# A helical minibinder against NADH-quinone oxidoreductase subunit C

The starting design is a three-helix, 68-residue minibinder that lays its first two helices against subunit C of bacterial NADH-quinone oxidoreductase (respiratory complex I). Nothing here comes from an assay: a model predicts every structure and every effect on binding.

Target: MPEIDTSLLENKLPGFSKEFSGDILEVQDYRGDLTVVLSPKALRKALSFFKTQLSFEILMDIFAMDYSKFEPAPPERFSVIYNLYSLSRKRRVRLKLFLKEDGPEVESVHDLYASANWFEREAWDLFGIQFLGHPHLTRILCHNEFEGHPLRKDYPSDGYQQLRRASASLGL

Starting binder: QSLLESIRDVAREFYRRWKVSKKMGGEALKAMDEALEEVLQIAKTLLVNALGMSDEEVQAFYREVENE

A model of the two together, with the target as the first chain:
């Protein structure tokens, strides 16, 4: 079981490991790109801390992964990744949440970062990740009558509804 | 990478998404309008306070990035 690198966390995210010690599940550092795997229940507190204490002003993206075809398989089928950037400090971090296959969900953060409104709708539309408390969680890329979630790995490649070109071009 | 270049890269990415959302209209555009406005306000704060830009220079910066 990999140890949490608390020295790395304290260097890049001062105070974070102390405040969230029970919720940090893994820390990944790939060529300086820091990813923190976090318990989903801690998401809102963590983002609030990042925004107010660590000056992460920009949520650059929210995207999802479907690991159903991955080897080795991670513990959960889905993840949601939050790409955060501090313009003032020139620092980036990813928060990664693993979500259960049956009813993948997490609390909305649209009230913390305005861009989350759009990004959460995109992730729901394409992957079926529920964002609890989102004010208008409806399709934003696919046609309103579209059935299913085209970026799930079990979505038929030659399926009933065909992935719309515009959905593919908006960049997952 | 300088602070100015970083601000430009972030603003460019949100303008790109906004242009796509403009073609979609409706709720997609409204959501991205709010996101872009937030990002541009953050950018303005840094351009003025850290880089000493005037309001006129900030508006010119927005026009340049939007047209990239």
């Amino acid at each position: 079981m990999p140890e949490i690198d608390t020295s790395l966390l304290e260097n890049k995210l001062p105070g974070f490991s102390k405040e969230f010690s029970g919720d940090i599940l893994e820390v990944q550092d790939y060529r300086g790109d820091l990813t923190v795997v976090l318990s989903p229940k801690a998401l809102r507190k963590a983002l609030s801390f990042f925004k107010t204490q660590l000056s992460f002003e920009i949520l650059m993206d929210i995207f999802a992964m479907d690991y159903s075809k991955f080897e080795p398989a991670p513990p959960e089928r889905f993840s949601v990744i939050y790409n955060l950037y501090s313009l003032s400090r020139k620092r980036r971090v990813r928060l990664k949440l693993f979500l259960k296959e049956d009813g993948p969900e997490v609390e909305s953060v649209h009230d913390l970062y305005a861009s989350a409104n759009w990004f959460e709708r995109e992730a729901w539309d394409l992957f079926g990740i529920q964002f609890l408390g989102h004010p208008h969680l409806t399709r934003i890329l696919c046609h309103n009558e579209f059935e299913g979630h085209p970026l799930r790995k079990d979505y038929p490649s030659d399926g009933y509804q065909q992935l719309r070109r515009a959905s593919a071009s908006l960049g997952l | 990478q300088s602070l100015l270049e970083s601000i430009r890269d972030v603003a460019r990415e949100f303008y790109r998404r906004w242009k796509v959302s403009k073609k979609m209209g409706g709720e997609a555009l409204k959501a991205m309008d709010e996101a872009l406005e937030e990002v541009l306000q953050i950018a303005k704060t840094l351009l003025v306070n850290a880089l000493g830009m005037s309001d006129e220079e900030v508006q010119a910066f927005y026009r340049e990035v939007e047209n990239e």

Binder Val10 and Phe14 sit on a hydrophobic patch around target Ile58 and Met60. Toward the turn between the helices, binder Ser21, Ala31 and Met32 surround target Trp118, while the binder's N-terminus lies by target Tyr85 and Lys90. Each variant is built on, and compared with, the best design so far, called the parent.

## The edges of the interface

E27A trims a binder glutamate that rests against target His136. With this mutation, the complex is predicted to form about as readily as before. Alanine only grazes target Arg121 and His136, so the original contact seems to contribute little. The parent stays.

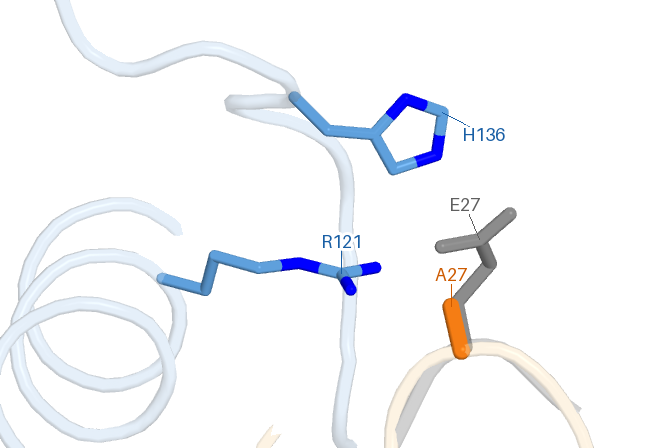
E27A near target Arg121 and His136, with the old side chain gray, the new one orange and target residues blue. Only one of the repeated predictions is pictured each time, with dashes for its possible hydrogen bonds; only those that persist from model to model count as bonds in the text.

S6D replaces a serine that hydrogen-bonds to target Tyr85. The model marks this as probably a better binder. Aspartate forms a salt bridge with target Lys90, and pairing that positive charge likely explains the gain. S6D is carried forward.

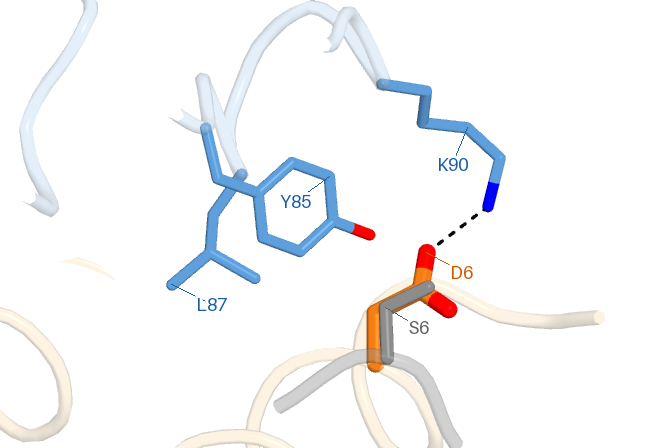
S6D with target Tyr85, Leu87 and Lys90.

L3K/D6E/E13D lengthens that aspartate and changes two residues that only brush the target, Leu3 at target Leu87 and Glu13 at target Met60. The prediction is a large setback. The model cannot place this variant with confidence, so there are no contacts to interpret and no single mutation to blame.

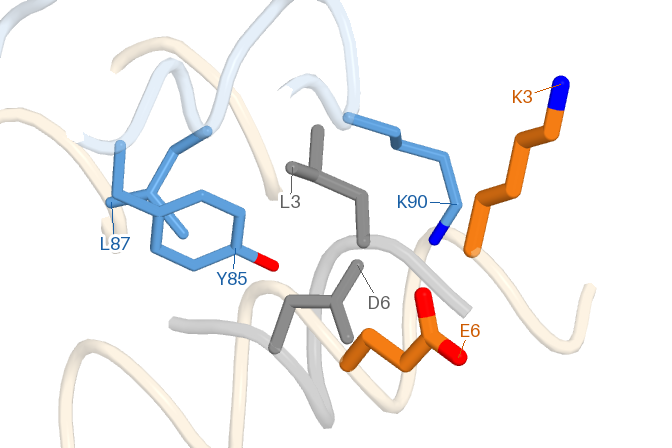
D6E and L3K laid onto the parent's pose, near target Tyr85, Leu87 and Lys90.

S21A removes a hydroxyl that hydrogen-bonds to target Trp118. The modeled complex suggests essentially unchanged binding. Alanine packs against the tryptophan instead, so a small nonpolar contact appears to serve as well. The parent keeps its serine.

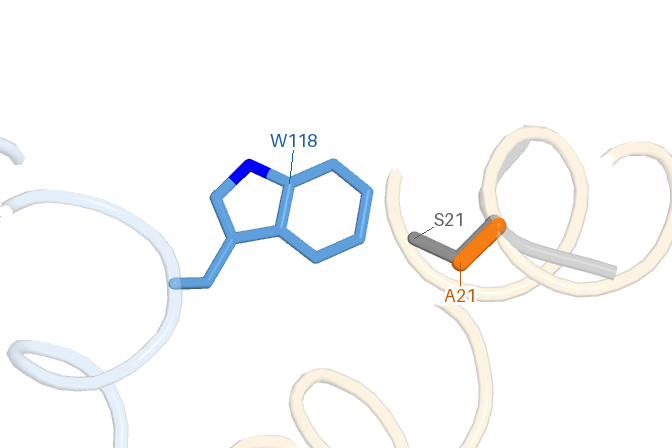
S21A beside target Trp118.

## Helix 2 and its neighbors

A31I/I42V/A50E enlarges Ala31, which touches target Asn117 and Trp118, shortens Ile42, which lies on target Glu57 and Ile58, and changes Ala50, which has no stable target contact. The complex is predicted to form more readily. Ile31 reaches target Arg121 as well, Val42 keeps both partners, and Glu50 stays clear of the target. Fuller packing at 31 is a plausible cause, though it is not isolated. All three mutations enter the parent.

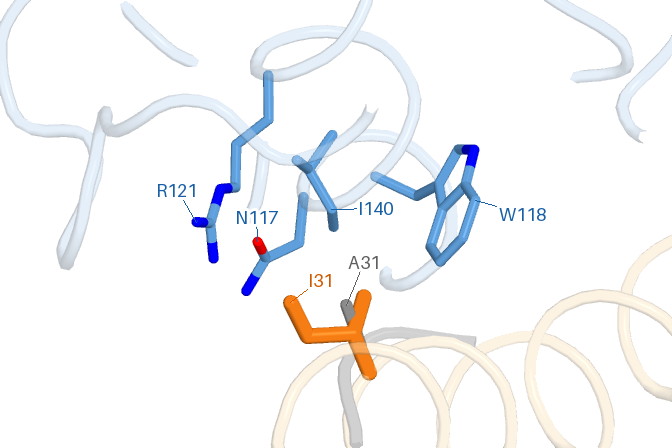
A31I among target Asn117, Trp118, Arg121 and Ile140.

L46M swaps a leucine lying against target Leu87 and Ser88. This one is modeled as probably a worse binder. Methionine touches the same residues, but binder Val10 loses target Leu87 and binder Glu38 loses target Tyr113, while other contacts appear along helix 1. The more flexible side chain may seat the helices differently. Leu46 stays.

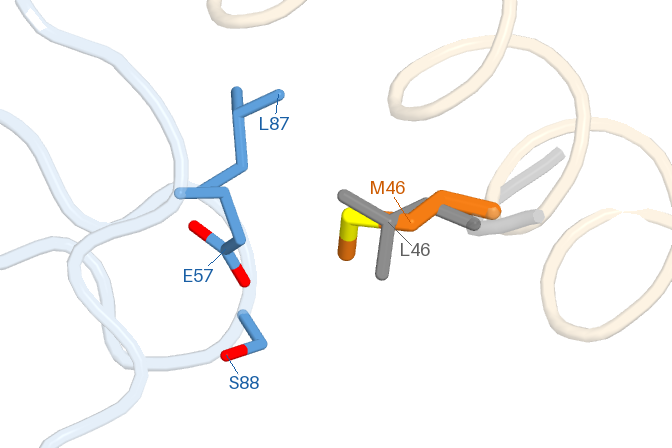
L46M near target Glu57, Leu87 and Ser88.

M32I changes a methionine that packs against target Trp118. In short, it is a large predicted setback. Isoleucine still touches the ring, though binder Ser21 no longer does. The contacts hardly account for so large a drop; perhaps a side chain branched next to the backbone fits this spot poorly.

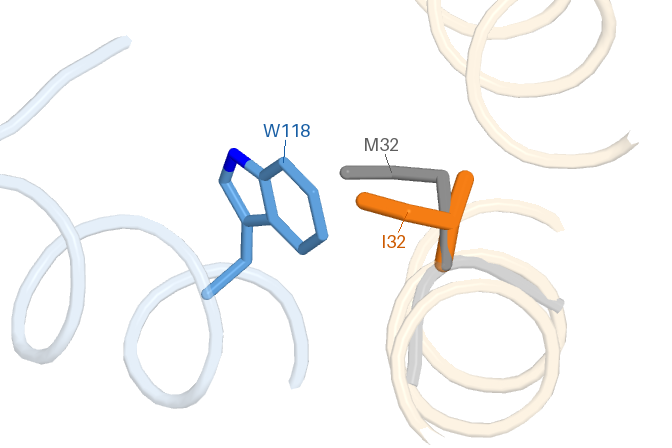
M32I against target Trp118.

E27P replaces a glutamate that, in the current parent, forms a salt bridge with target Arg121 and a hydrogen bond with target His136. The modeled complex points to looser binding. Proline makes no lasting target contact. Since alanine was tolerated here in the starting design, proline's backbone constraints may matter as well as the lost bonds.

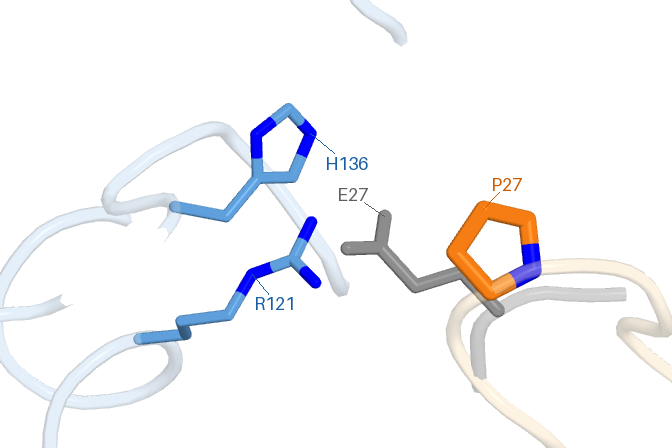
E27P near target Arg121 and His136.

A28L/M32Y/V42L enlarges two residues touching target Trp118, along with the valine on target Glu57 and Ile58. The complex is predicted to form far less readily. No reliable binding pose emerges. The combined bulk may be too much, but the individual effects cannot be separated.

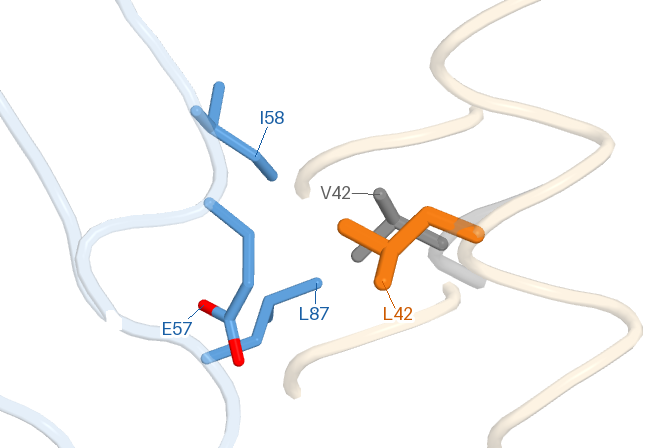
V42L with target Glu57, Ile58 and Leu87.

I31L/E34F/E38Q alters Ile31, packed on target Asn117, Trp118 and Arg121, and two glutamates. Glu34 grazes target Ala114, while Glu38 touches target Tyr113 and Ala114 and hydrogen-bonds to the latter's backbone. The model's reading is probably a worse binder. Phe34 now packs on target Ala114, but Leu31 misses target Arg121, and Gln38 gives up the hydrogen bond and target Tyr113. Those losses may outweigh the added ring.

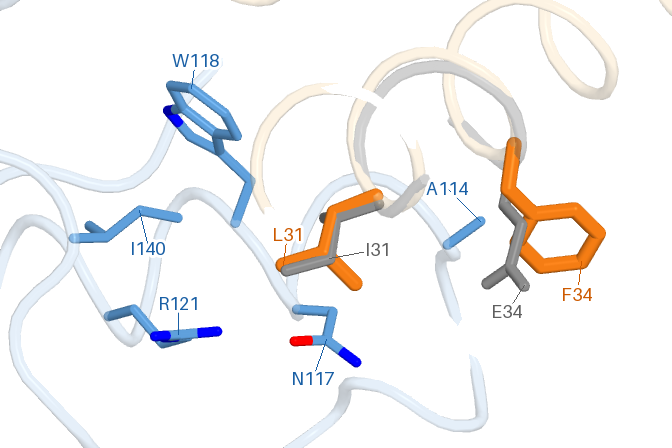
I31L and E34F near target Ala114, Asn117, Trp118, Arg121 and Ile140.

L3Q/I31V/E34D shortens the same Ile31 and Glu34 and makes Leu3, in light contact with target Leu87 and Lys90, polar. The computed result is a setback. Gln3 and Asp34 remain marginal contacts, and Val31 falls short of target Arg121. Both this variant and the previous one hint that isoleucine's shape suits position 31, although neither tests it alone.

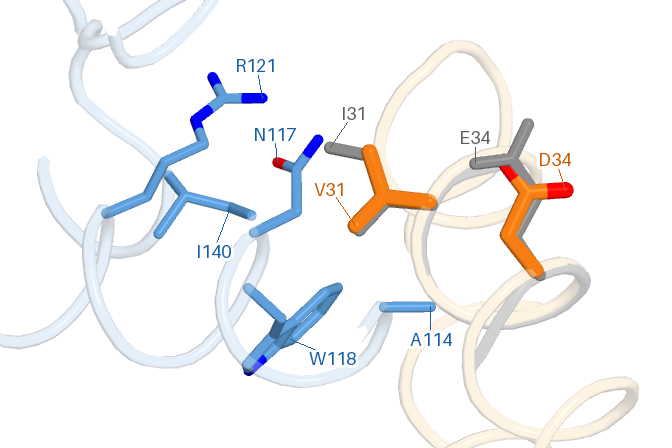
I31V and E34D near target Ala114, Asn117, Trp118, Arg121 and Ile140.

## The hydrophobic patch and the surroundings of target Trp118

V10L/S21W/M32Y enlarges Val10, nestled among target Ile58, Met60, Tyr85 and Leu87, and puts aromatic rings at two positions touching target Trp118. The modeled complex suggests much looser binding. Both rings contact that tryptophan, and binder Trp21 also reaches target Leu141. However, Leu10 loses target Tyr85, binder Asp6 loses a hydrogen bond to the same tyrosine, and binder Phe14 loses target Ser115 and Phe119. The extra bulk may push helix 1 out of place.

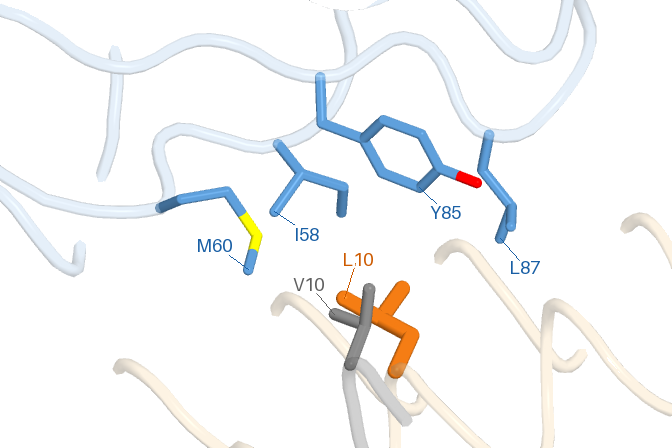
V10L among target Ile58, Met60, Tyr85 and Leu87.

S21A/A28L/Y62N changes Ser21 and Ala28, both against target Trp118, and Tyr62 on helix 3, which has no steady contact with the target. With these mutations, the complex is predicted to form more readily. Ala21 stays on the tryptophan, Leu28 spans it and target Ile140, and Asn62 remains off the interface. Binder Glu27 loses its hydrogen bond to target His136.

S21A was neutral alone, so added hydrophobic packing by Leu28 is an attractive explanation, though a contribution from Y62N cannot be excluded. The result also shows that leucine can fit at 28, despite the outcome of A28L/M32Y/V42L. This variant becomes the parent.

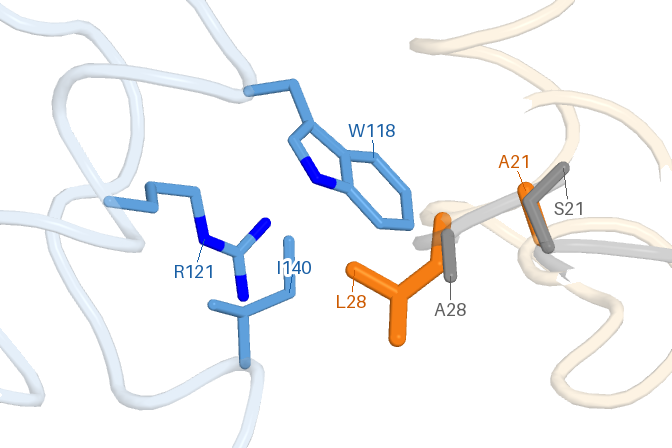
A28L and S21A near target Trp118, Arg121 and Ile140.

M24Y replaces another methionine resting on target Trp118. The model flags it as probably a worse binder. Tyrosine contacts target Leu170 instead, and binder Arg16 and Val20 also pick up the target's C-terminal tail. Contacts with a chain end, which may be mobile, seem a poor trade for packing on the tryptophan.

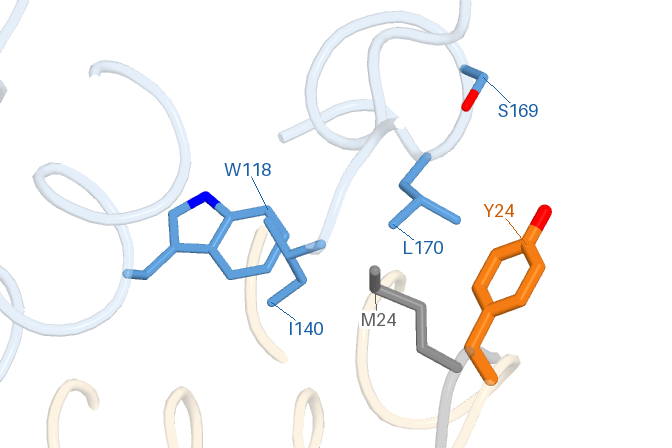
M24Y with target Trp118, Ile140, Ser169 and Leu170.

M32F/E38D/L46I changes Met32 on target Trp118, Glu38 on target Tyr113 and Ala114, and Leu46 on target Leu87 and Ser88. Overall, it is a large predicted setback. Phe32 retains the tryptophan, but binder Met24 comes off it. Asp38 loses the backbone hydrogen bond and target Tyr113, plausibly for lack of reach, and Ile46 loses target Ser88. Any of these could contribute.

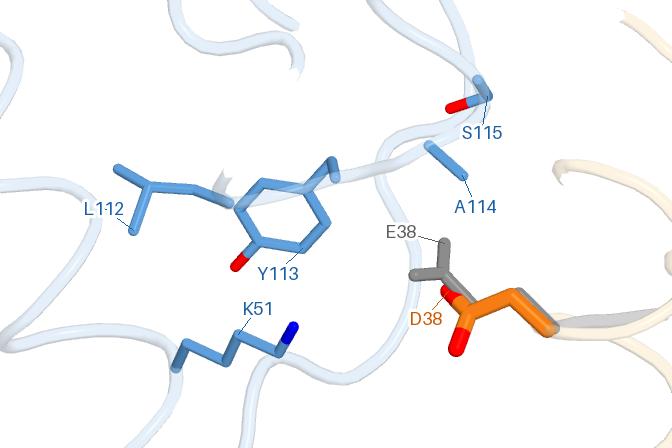
E38D near target Lys51, Leu112, Tyr113, Ala114 and Ser115.

M32W puts the largest side chain in place of the methionine on target Trp118. The modeled complex suggests binding is about the same. Binder Trp32 keeps that contact and adds target Ser115 and Phe119, the very residues binder Phe14 now loses. Binder Ala21 also leaves target Trp118, while helix 1 gains contacts with the target's tail. Gains and losses appear to cancel, and size alone cannot explain the other results at 32. The parent keeps methionine.

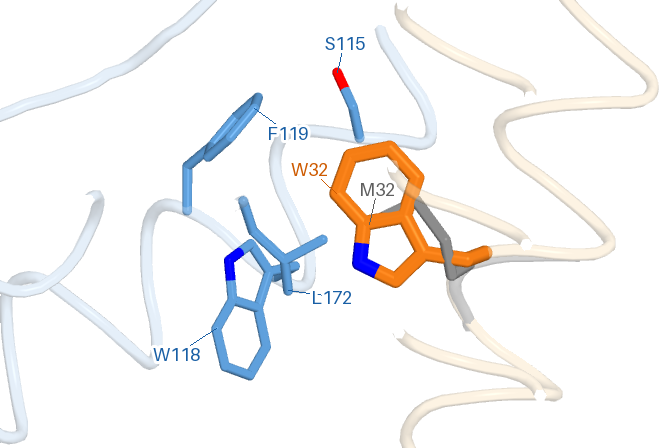
M32W among target Ser115, Trp118, Phe119 and Leu172.

## Polar anchors and the packing of helix 2

D6E/E34P/V39A changes Asp6, bonded to target Tyr85 and Lys90, Glu34, which skims target Ala114, and Val39, packed on target Ile58. The complex is predicted to form much less readily. Glu6 keeps the tyrosine hydrogen bond but moves its salt bridge to target Arg92. Pro34 still skims its neighbor, and Ala39 scarcely reaches target Ile58. A mid-helix proline and thinner hydrophobic packing are both plausible causes.

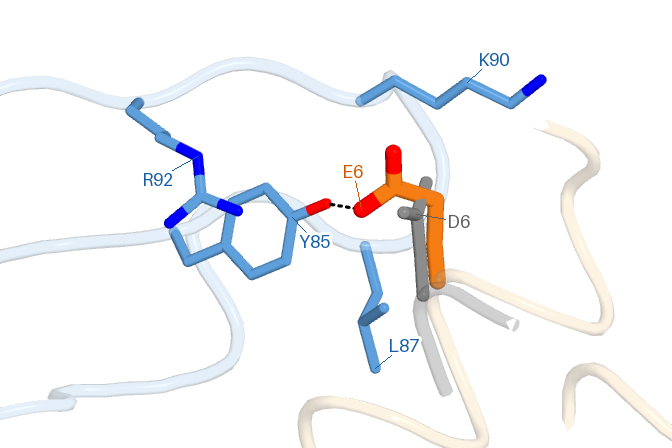
D6E with target Tyr85, Leu87, Lys90 and Arg92.

D6S/R17M/A21R undoes the aspartate bonded to target Tyr85 and Lys90. It also replaces Arg17, which hydrogen-bonds to the backbone of target Met60 and packs on target Phe119, and Ala21 on target Trp118. The model rates it as probably a far worse binder. Ser6 makes neither bond, and Met17 keeps only the packing. Arg21 gains a salt bridge with target Glu122 but sits near the like charge of target Arg164. Losing two polar anchors and adding possible repulsion likely outweighs the new pairing.

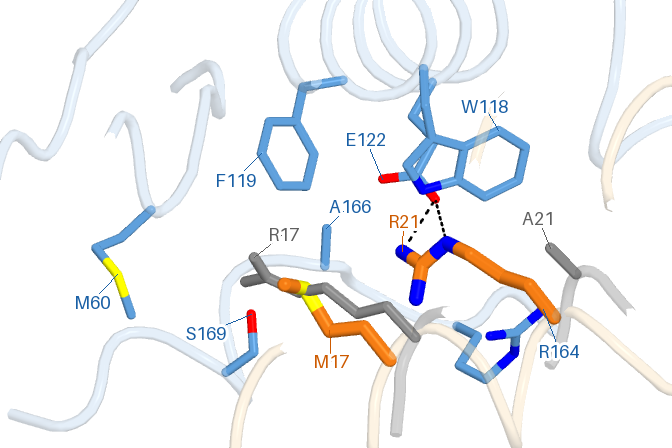
R17M and A21R near target Met60, Trp118, Phe119, Glu122, Arg164, Ala166 and Ser169.

I31A/V42I/L46F reverts Ile31, now on target Asn117 and Trp118, and Val42, on target Glu57 and Ile58. It also enlarges Leu46, on target Leu87 and Ser88. The predicted outcome is a setback. Phe46 adds target Glu57, but Ala31 loses target Trp118, Ile42 loses target Ile58, and binder Val10 loses target Leu87. Poorer coverage of these hydrophobic residues is a likely reason.

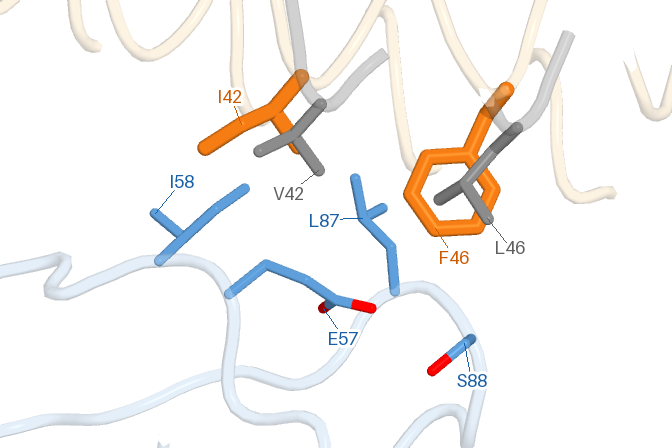
L46F and V42I near target Glu57, Ile58, Leu87 and Ser88.

## What this target wants

The best design overall carries S6D/S21A/A28L/A31I/I42V/A50E/Y62N. It is predicted to bind far better than the start, with a confidently modeled interface.

Final binder: QSLLEDIRDVAREFYRRWKVAKKMGGELLKIMDEALEEVLQVAKTLLVNELGMSDEEVQAFNREVENE

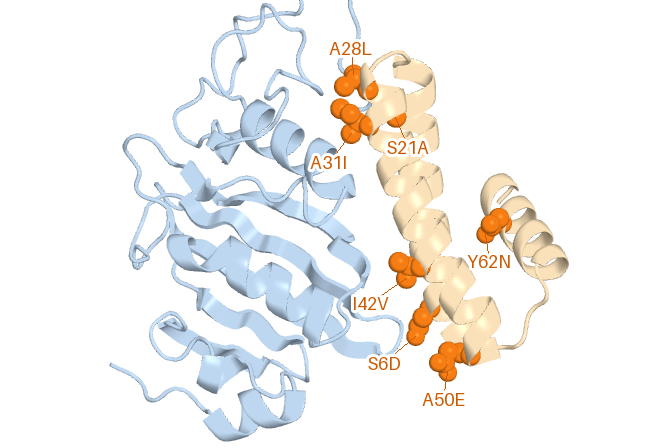
The final complex, with the target pale blue, the binder pale orange and side chains that differ from the start as orange spheres.

The predictions favor close nonpolar packing on two parts of the target. Around target Trp118, that means a small residue at binder position 21, methionine at 24, leucine at 28, isoleucine at 31 and methionine at 32, where tryptophan is also tolerated. On the patch formed by target Ile58, Met60 and Leu87, the favored design uses Val10, Phe14, Val39, Val42 and Leu46, with Ile7 alongside.

Among polar contacts, the clearest preference is for aspartate at binder position 6, facing target Lys90. The predictions also lean toward keeping binder Arg17 and Glu38, which both reach the target backbone, though each was changed only in combination.

The model disfavors proline in helix 2, isoleucine at 32, tyrosine at 24, methionine at 46 and several bulky substitutions at once. Be wary of any new contact that comes at the expense of packing on target Trp118 or the hydrophobic patch, since the predictions seldom reward that trade.